# Nanobody substitutions against a RelE/ParE family toxin

The target is a bacterial RelE/ParE family toxin from a type II toxin-antitoxin system: MRIQILDLAKEDLVAGYRFYEKQEAGLGAYFLRHLYTDIDGLAITAGTHLKPYRHFHRALSKRFPFAIFYTVEDKVVKVRAITDCCRRPSWIRRHLRGA

The starting binder is a nanobody (VHH): QVQLVESGGGLVQAGGSLRLSCAASGFLSRNDLVAWFRRAPGKEREFVAAIIGSGAFTFYTDSVKGRFTISRDHAKNTVSLQMNSLRPEDTAVYYCATNPGDDRYNYWGQGTRVTVSA

Co-folded model of the target and the binder:
């Protein structure tokens, strides 16, 4: 399947980059690379993940405590949001409204 | 063992354009991230844009969206940053960087200076 990263998810990735880069120089770039690898893997695994938030599938990053929220539409994986797994459910629901 | 060299910086009037180039020597895989950062005088280095994979996945900080375009030429082993509608606040030294493989160490260029006059 083809993968499309939507604007909210791109903003989430930049925010994650900034968060980790402040902790240690280079950690933000490491985060982006591994999140991209997780997202690219959805070309094969999309549609197999549970939907804990209405119609959004949720896949977990392998290296970072982040969840990747996506939908599958017309054989395209649309990555809609990327959130810290430690966020409260109410924060996640609010964030996903903009997805 | 990647070496990065930036070029294309200079002085430009507000509203103008510049194209920065980052030439890489050494091996970069298609999945390696390449990014542009900038550091304004007296400020911390900040993320500008990144490109991952075959060039289909790009990311921009909010202040440059719609004005800057990052692109990658795998055959020439270069990454470019097209900067349009430049503003004085874009004045900075611009760096390209990469983080190949599973290594957490970044490789950085020496930087190229961009000055945008009012």
């Amino acid at each position: 399947m083809r993968i499309q990263i939507l604007d909210l998810a791109k903003e989430d990735l930049v925010a994650g980059y900034r968060f980790y880069e402040k902790q240690e120089a280079g950690l933000g770039a490491y985060f982006l690379r591994h999140l991209y690898t997780d997202i690219d893997g959805l070309a094969i695994t999309a549609g197999t993940h549970l939907k804990p938030y209405r119609h959004f599938h949720r896949a977990l990053s392998k290296r970072f405590p982040f969840a990747i929220f996506y939908t599958v539409e017309d054989k395209v994986v649309k990555v809609r949001a990327i959130t810290d797994c430690c966020r409260r459910p109410s924060w996640i629901r609010r964030h996903l409204r903009g997805a | 063992q990647v070496q990065l060299v930036e070029s294309g910086g200079g002085l430009v009037q507000a509203g103008g354009s510049l194209r920065l180039s980052c030439a890489a020597s050494g091996f970069l895989s298609r999945n390696d991230l390449v990014a542009w950062f900038r550091r304004a005088p007296g400020k911390e280095r900040e993320f500008v844009a990144a490109i991952i994979g075959s060039g289909a996945f790009t990311f921009y900080t909010d202040s440059v969206k719609g004005r800057f375009t990052i692109s990658r030429d795998h055959a020439k082993n270069t990454v470019s940053l097209q900067m349009n509608s430049l503003r004085p606040e874009d004045t900075a030294v611009y760096y390209c960087a990469t983080n190949p493989g599973d290594d957490r160490y970044n490789y950085w260029g020496q930087g190229t200076r961009v000055t945008v006059s009012a």

The site is a mostly helical stretch of the target from Lys10 to Asp40, with a short loop at Glu24, Ala25 and Gly26. It offers nonpolar and aromatic residues, including Val14, Tyr17, Ala29, Leu32 and Tyr36, among charged ones such as Arg18, Glu21 and Arg33.

All structures and effects on binding described here are computed predictions, not laboratory measurements. Residues are numbered sequentially along each chain, without an antibody numbering scheme.

## Methionine in place of Pro100

With methionine in place of Pro100 in CDR3, the nanobody is predicted to bind worse than the starting design, which remains the current lead. Neither version is placed reliably on the target, so contacts cannot explain the difference.

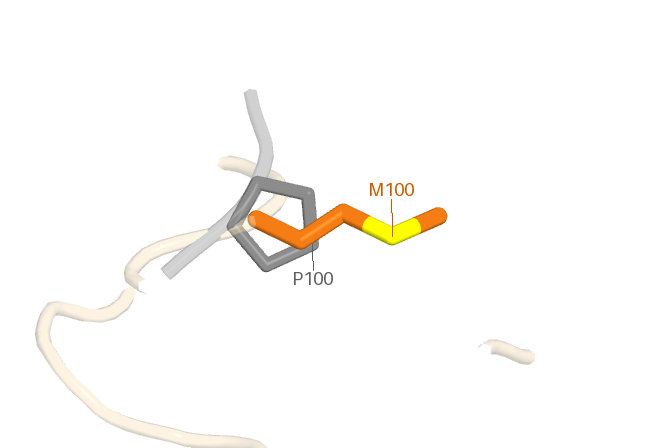
Methionine (orange) in place of binder Pro100 (gray), with the old binder laid onto the new pose and no target residue (blue in the close-ups) near enough to draw. The close-ups each come from a single predicted structure, whose polar contacts are dashed; the text goes by what most predictions agree on, which may be fewer bonds.

## Methionine in place of Ile52

Methionine in place of Ile52 in CDR2 is predicted to be deleterious. The side chain stays hydrophobic but becomes longer, unbranched and more flexible. The binding orientation is uncertain before and after, leaving no particular contact to blame.

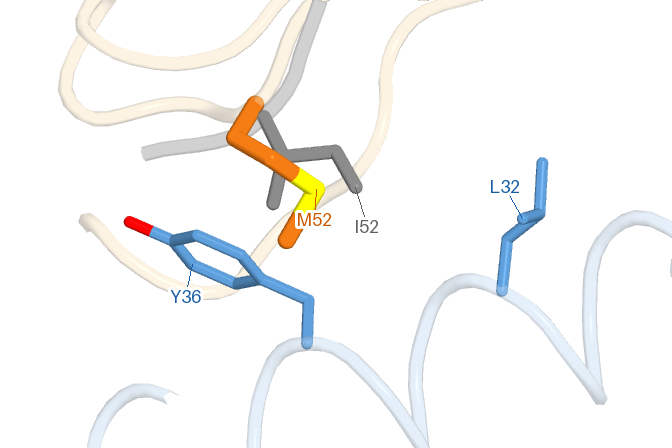
Methionine in place of binder Ile52, with target Leu32 and Tyr36.

## Valine in place of Ile52

Valine in place of Ile52 gives a poorer predicted binder than the starting design. Valine keeps the branch next to the backbone and is one carbon smaller. Without a dependable model of either complex, the cause remains open.

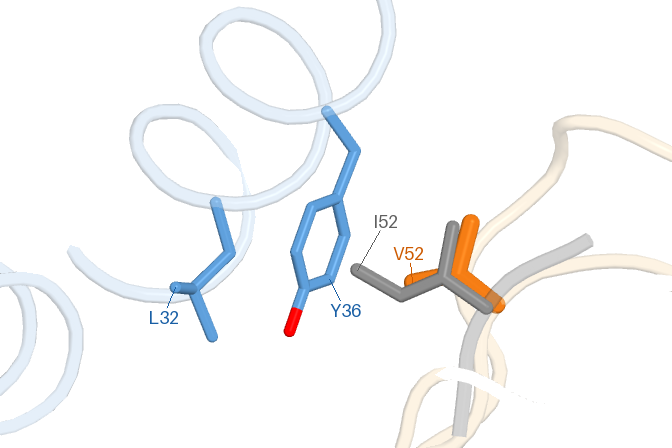
Valine in place of binder Ile52, with target Leu32 and Tyr36.

## Aspartate in place of Gly101

Aspartate in place of Gly101 is predicted to destabilize the complex. It adds a negative charge to CDR3 and restricts the backbone, but neither design settles into a clear pose that could show whether those changes matter.

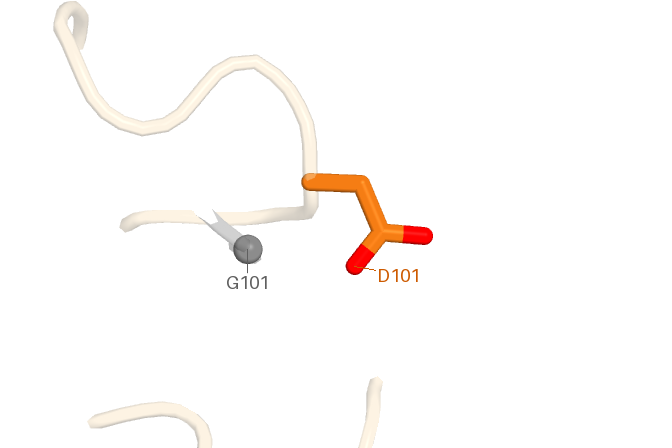
Aspartate in place of binder Gly101, with the old binder laid onto the new pose and no target residue near enough to draw.

## Phenylalanine in place of Ile52

The design with phenylalanine in place of Ile52 is predicted to bind worse, and the starting sequence is still the current lead. The aromatic ring supplies more hydrophobic surface, yet the nanobody's position on the target remains unresolved.

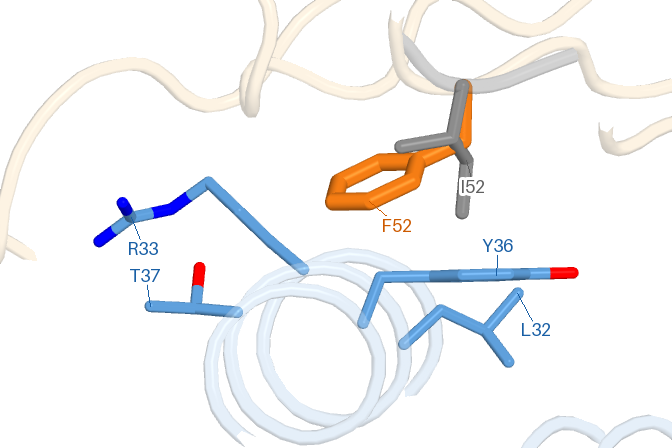
Phenylalanine in place of binder Ile52, with target Leu32, Arg33, Tyr36 and Thr37.

## Serine in place of Thr58

Serine in place of Thr58 in CDR2 is predicted to stabilize the complex, and this design becomes the current lead. The nanobody now takes up a credible pose, although Ser58 itself makes no consistent contact with the target.

Serine keeps threonine's hydroxyl and drops its methyl group. The benefit is presumably indirect, perhaps through the local backbone or the placement of neighboring side chains. Ser58 is carried forward.

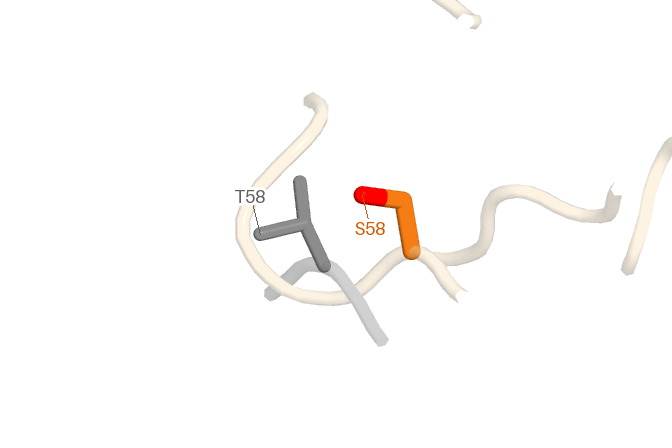
Serine in place of binder Thr58, with no target residue near enough to draw.

## Valine in place of Leu33

Valine in place of Leu33 in CDR1 is predicted to be neutral, so the current lead keeps leucine. Both side chains rest against target Ala29 and Leu32, which suggests that either aliphatic shape can cover this patch.

Elsewhere, binder Asn31 gains a hydrogen bond to target Asp40, and binder Phe57 trades its contact with target Leu32 for one with Tyr36. These shifts bring no clear net advantage.

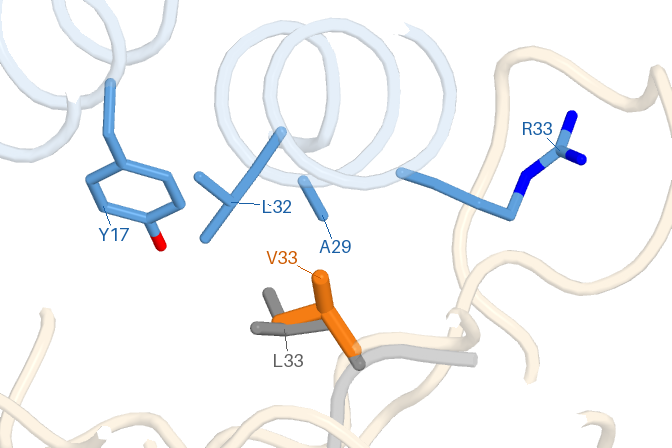
Valine in place of binder Leu33, with target Tyr17, Ala29, Leu32 and Arg33.

## Valine in place of Asp102

With valine in place of Asp102 in CDR3, the modelled interface deteriorates. The aspartate only grazes target Tyr30, Arg33, His34 and Arg63, and valine has no lasting contact at all. An acidic group near the target's arginines may provide a loose electrostatic attraction that a nonpolar side chain cannot. Asp102 stays.

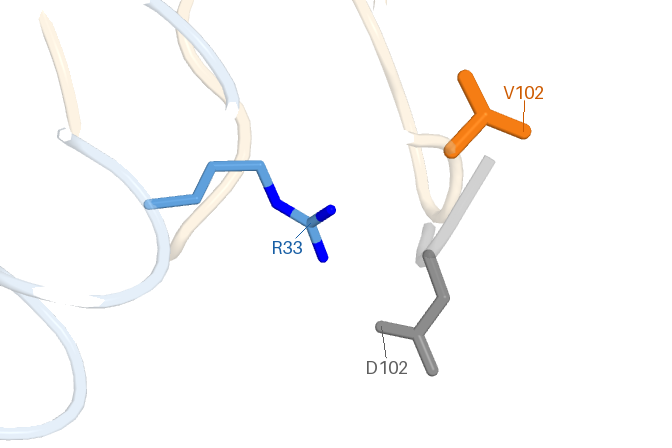
Valine in place of binder Asp102, with target Arg33 and the old binder laid onto the new pose.

## Valine in place of Ile52, alongside Ser58

Valine in place of Ile52, now in the design carrying Ser58, is predicted to be strongly deleterious. In the current lead, isoleucine sits against target Leu32 and Tyr36, whereas the valine design can no longer be placed reliably. Removing a single carbon may leave the side chain too short to fill this hydrophobic contact.

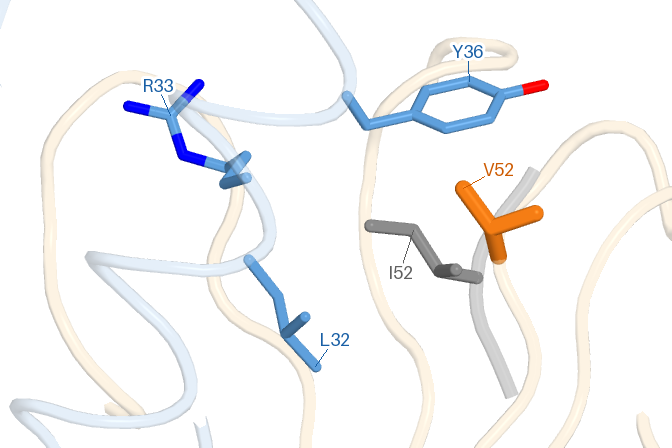
Valine in place of binder Ile52, with target Leu32, Arg33 and Tyr36.

## Proline in place of Ile52

Proline in place of Ile52 makes a far poorer predicted binder. The defined pose, with isoleucine against target Leu32 and Tyr36, is lost. Proline has less reach and lacks a backbone amide hydrogen, so it could disturb both the packing and the shape of CDR2.

Since methionine, valine and phenylalanine also fare worse, the position appears to need isoleucine's particular size and shape as well as its hydrophobicity.

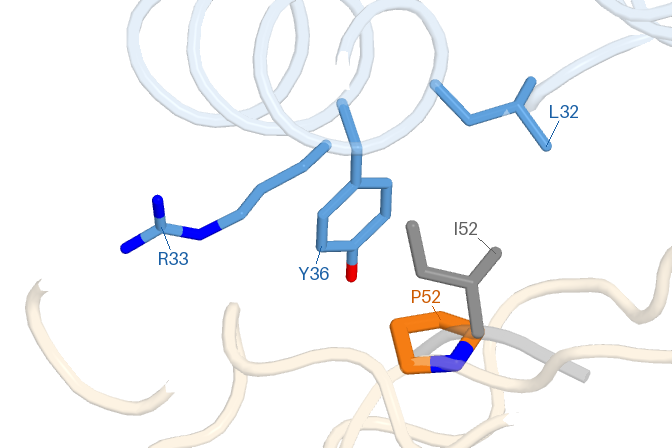
Proline in place of binder Ile52, with target Leu32, Arg33 and Tyr36.

## Leucine in place of Phe57

With leucine in place of Phe57 in CDR2, the modelled interface improves, and Leu57 joins Ser58 in the current lead. Phenylalanine lies against target Lys10, Leu13, Val14 and Leu32. Leucine keeps these contacts except for Val14 and also reaches Tyr36.

Binder Asn31 gains a hydrogen bond to target Asp40, and binder Leu33 now meets target Tyr17. The smaller side chain may fit the helical surface more easily, allowing CDR1 to settle too.

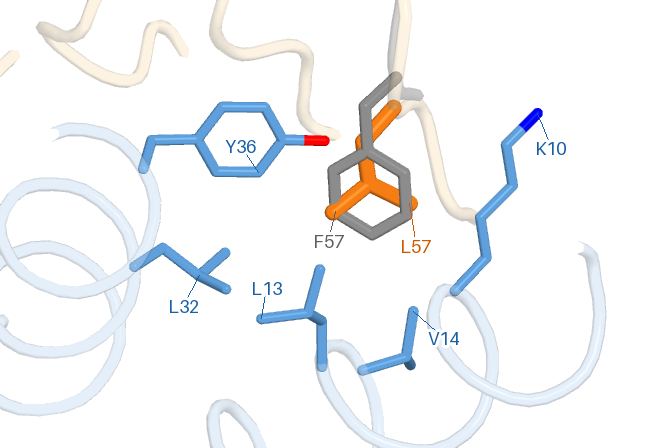
Leucine in place of binder Phe57, with target Lys10, Leu13, Val14, Leu32 and Tyr36.

## Isoleucine in place of Asp32

Isoleucine in place of Asp32 in CDR1 is predicted to destabilize the complex and is not kept. Either residue makes only marginal contact with target Arg33, but isoleucine cannot complement its positive charge.

Binder Gly101 also loses its backbone hydrogen bond to that arginine, binder Leu33 leaves target Tyr17, and binder Asp103 takes over from Asp102 against target Tyr30. The aspartate at position 32 may therefore help organize the surrounding interface.

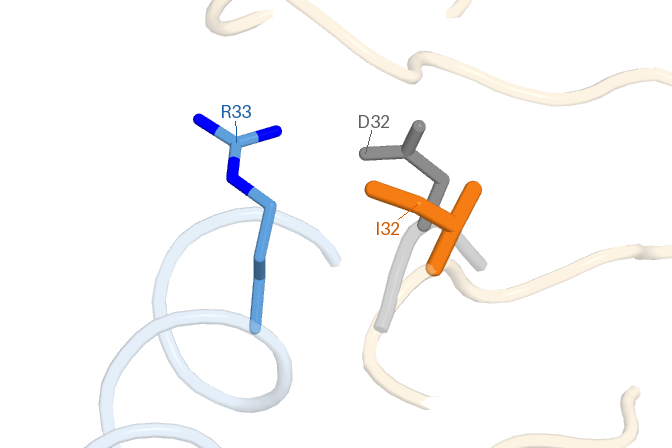
Isoleucine in place of binder Asp32, with target Arg33.

## Arginine in place of Phe59

The design with arginine in place of Phe59 in CDR2 is predicted to bind much worse than the current lead. Phenylalanine covers target Val14, Tyr17 and Leu32, while the arginine design has no trustworthy orientation. A likely reason is that this largely nonpolar patch suits an aromatic ring and offers little compensation for burying a charge.

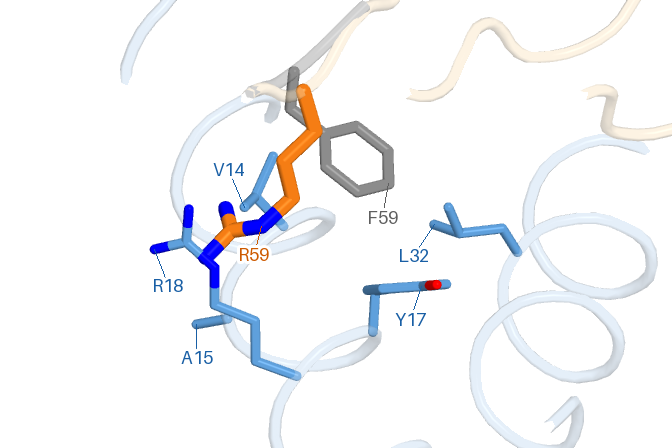
Arginine in place of binder Phe59, laid onto the earlier design's pose, with target Val14, Ala15, Tyr17, Arg18 and Leu32.

## Proline in place of Tyr105

Proline in place of Tyr105 in CDR3 is predicted to be deleterious. Tyrosine forms a hydrogen bond to target Tyr17 and lies over target Gly26 and Ala29, whose small size leaves room for a ring. Proline holds no consistent target contact, and binder Arg104 also parts from target Gly26. Both the missing phenol and a more constrained backbone could contribute, and Tyr105 stays.

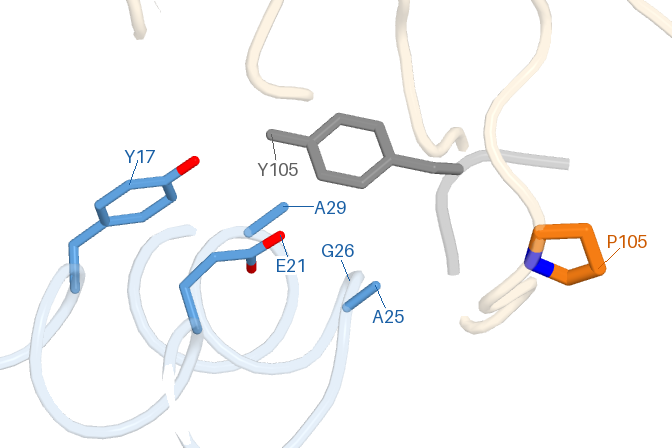
Proline in place of binder Tyr105, with target Tyr17, Glu21, Ala25, Gly26 and Ala29.

## Valine in place of Gly101

Valine in place of Gly101 yields a poorer predicted binder than the current lead. Glycine's backbone forms a hydrogen bond with target Arg33, whereas valine merely brushes that residue. Binder Leu33 and Asp102 also lose their respective contacts with target Tyr17 and Tyr30.

Together with the earlier aspartate result, this suggests that CDR3 relies on glycine's small size or backbone freedom here.

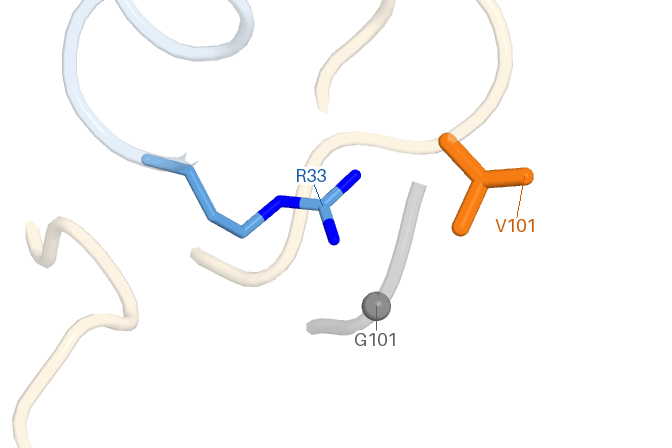
Valine in place of binder Gly101, with target Arg33 and the old binder laid onto the new pose.

## Threonine in place of Asn31

With threonine in place of Asn31 in CDR1, the modelled interface deteriorates. Both residues lean on target Tyr36, but only asparagine forms a hydrogen bond to target Asp40. Threonine's hydroxyl sits closer to the backbone than asparagine's amide and probably cannot reach the carboxylate. The current lead keeps Asn31.

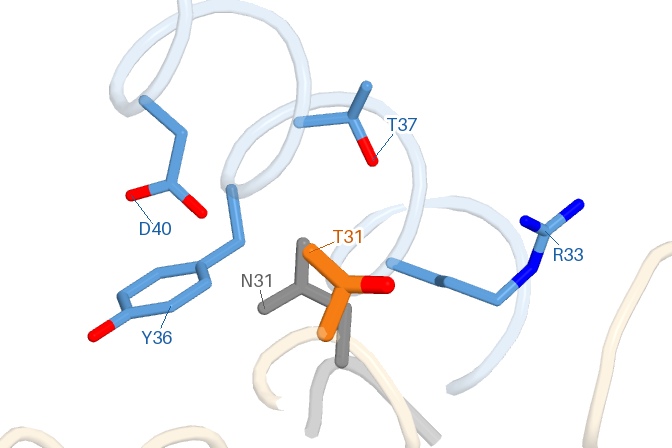
Threonine in place of binder Asn31, with target Arg33, Tyr36, Thr37 and Asp40.

## Tyrosine in place of Asn106

Tyrosine in place of Asn106 in CDR3 is predicted to be beneficial, and this design becomes the current lead. Asparagine has no persistent partner on the target. Tyrosine forms hydrogen bonds to target Tyr17 and Glu21 and nestles against Glu21, Ala25, Gly26 and Ala29. Its ring seems well suited to covering the small residues around the loop while carrying a hydroxyl to polar partners.

Binder Phe47, in the framework, now meets target Tyr17, and binder Arg104 moves from target Gly26 to Tyr30. The predicted gain comes despite binder Leu57 losing target Leu13 and binder Asp102 losing target Tyr30.

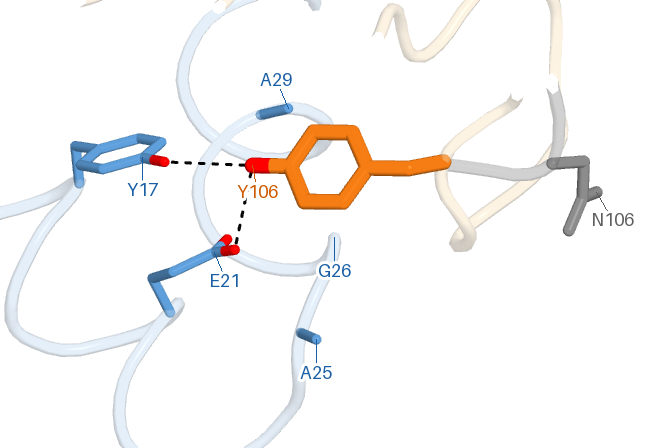
Tyrosine in place of binder Asn106, with target Tyr17, Glu21, Ala25, Gly26 and Ala29.

## The resulting design and what the target favors

The best design overall carries leucine in place of Phe57, serine in place of Thr58 and tyrosine in place of Asn106: QVQLVESGGGLVQAGGSLRLSCAASGFLSRNDLVAWFRRAPGKEREFVAAIIGSGALSFYTDSVKGRFTISRDHAKNTVSLQMNSLRPEDTAVYYCATNPGDDRYYYWGQGTRVTVSA

It is predicted to bind far better than the starting design, although its interface is modelled with only moderate confidence.

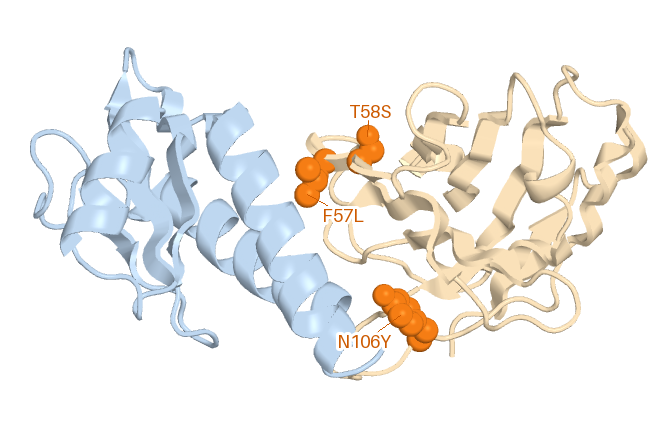
The whole final complex, with the target pale blue, the binder pale orange and the side chains that differ from the start shown as orange spheres.

The predictions favor closely fitted hydrophobic side chains over target Val14, Tyr17, Leu32 and Tyr36, supplied chiefly by binder Ile52, Leu57 and Phe59. Isoleucine outperforms every alternative tried at 52, and leucine is preferred to phenylalanine at 57. Serine is favored over threonine at 58, apparently indirectly, while binder position 33 accepts leucine or valine.

Around this patch, the models favor polar partners for the target's charges. In the best design, target Arg33 forms a salt bridge with binder Asp32 and hydrogen bonds with binder Asn99 and the backbones of Gly101 and Asp103. Target Asp40 takes a salt bridge from binder Arg30 and a hydrogen bond from Asn31. Near target Tyr17, Gly26 and Ala29, a binder tyrosine is favored, as seen with Tyr105 in an earlier lead and Tyr106 in the best design. Binder Lys65 lies close to target Arg18, a possible repulsion that none of these substitutions tests.

The predictions argue most strongly against shortening the binder's Ile52 or putting arginine in place of Phe59. They also disfavor adding a side chain at Gly101, putting nonpolar residues in place of Asp32 or Asp102, removing the amide of Asn31, and placing proline at position 105.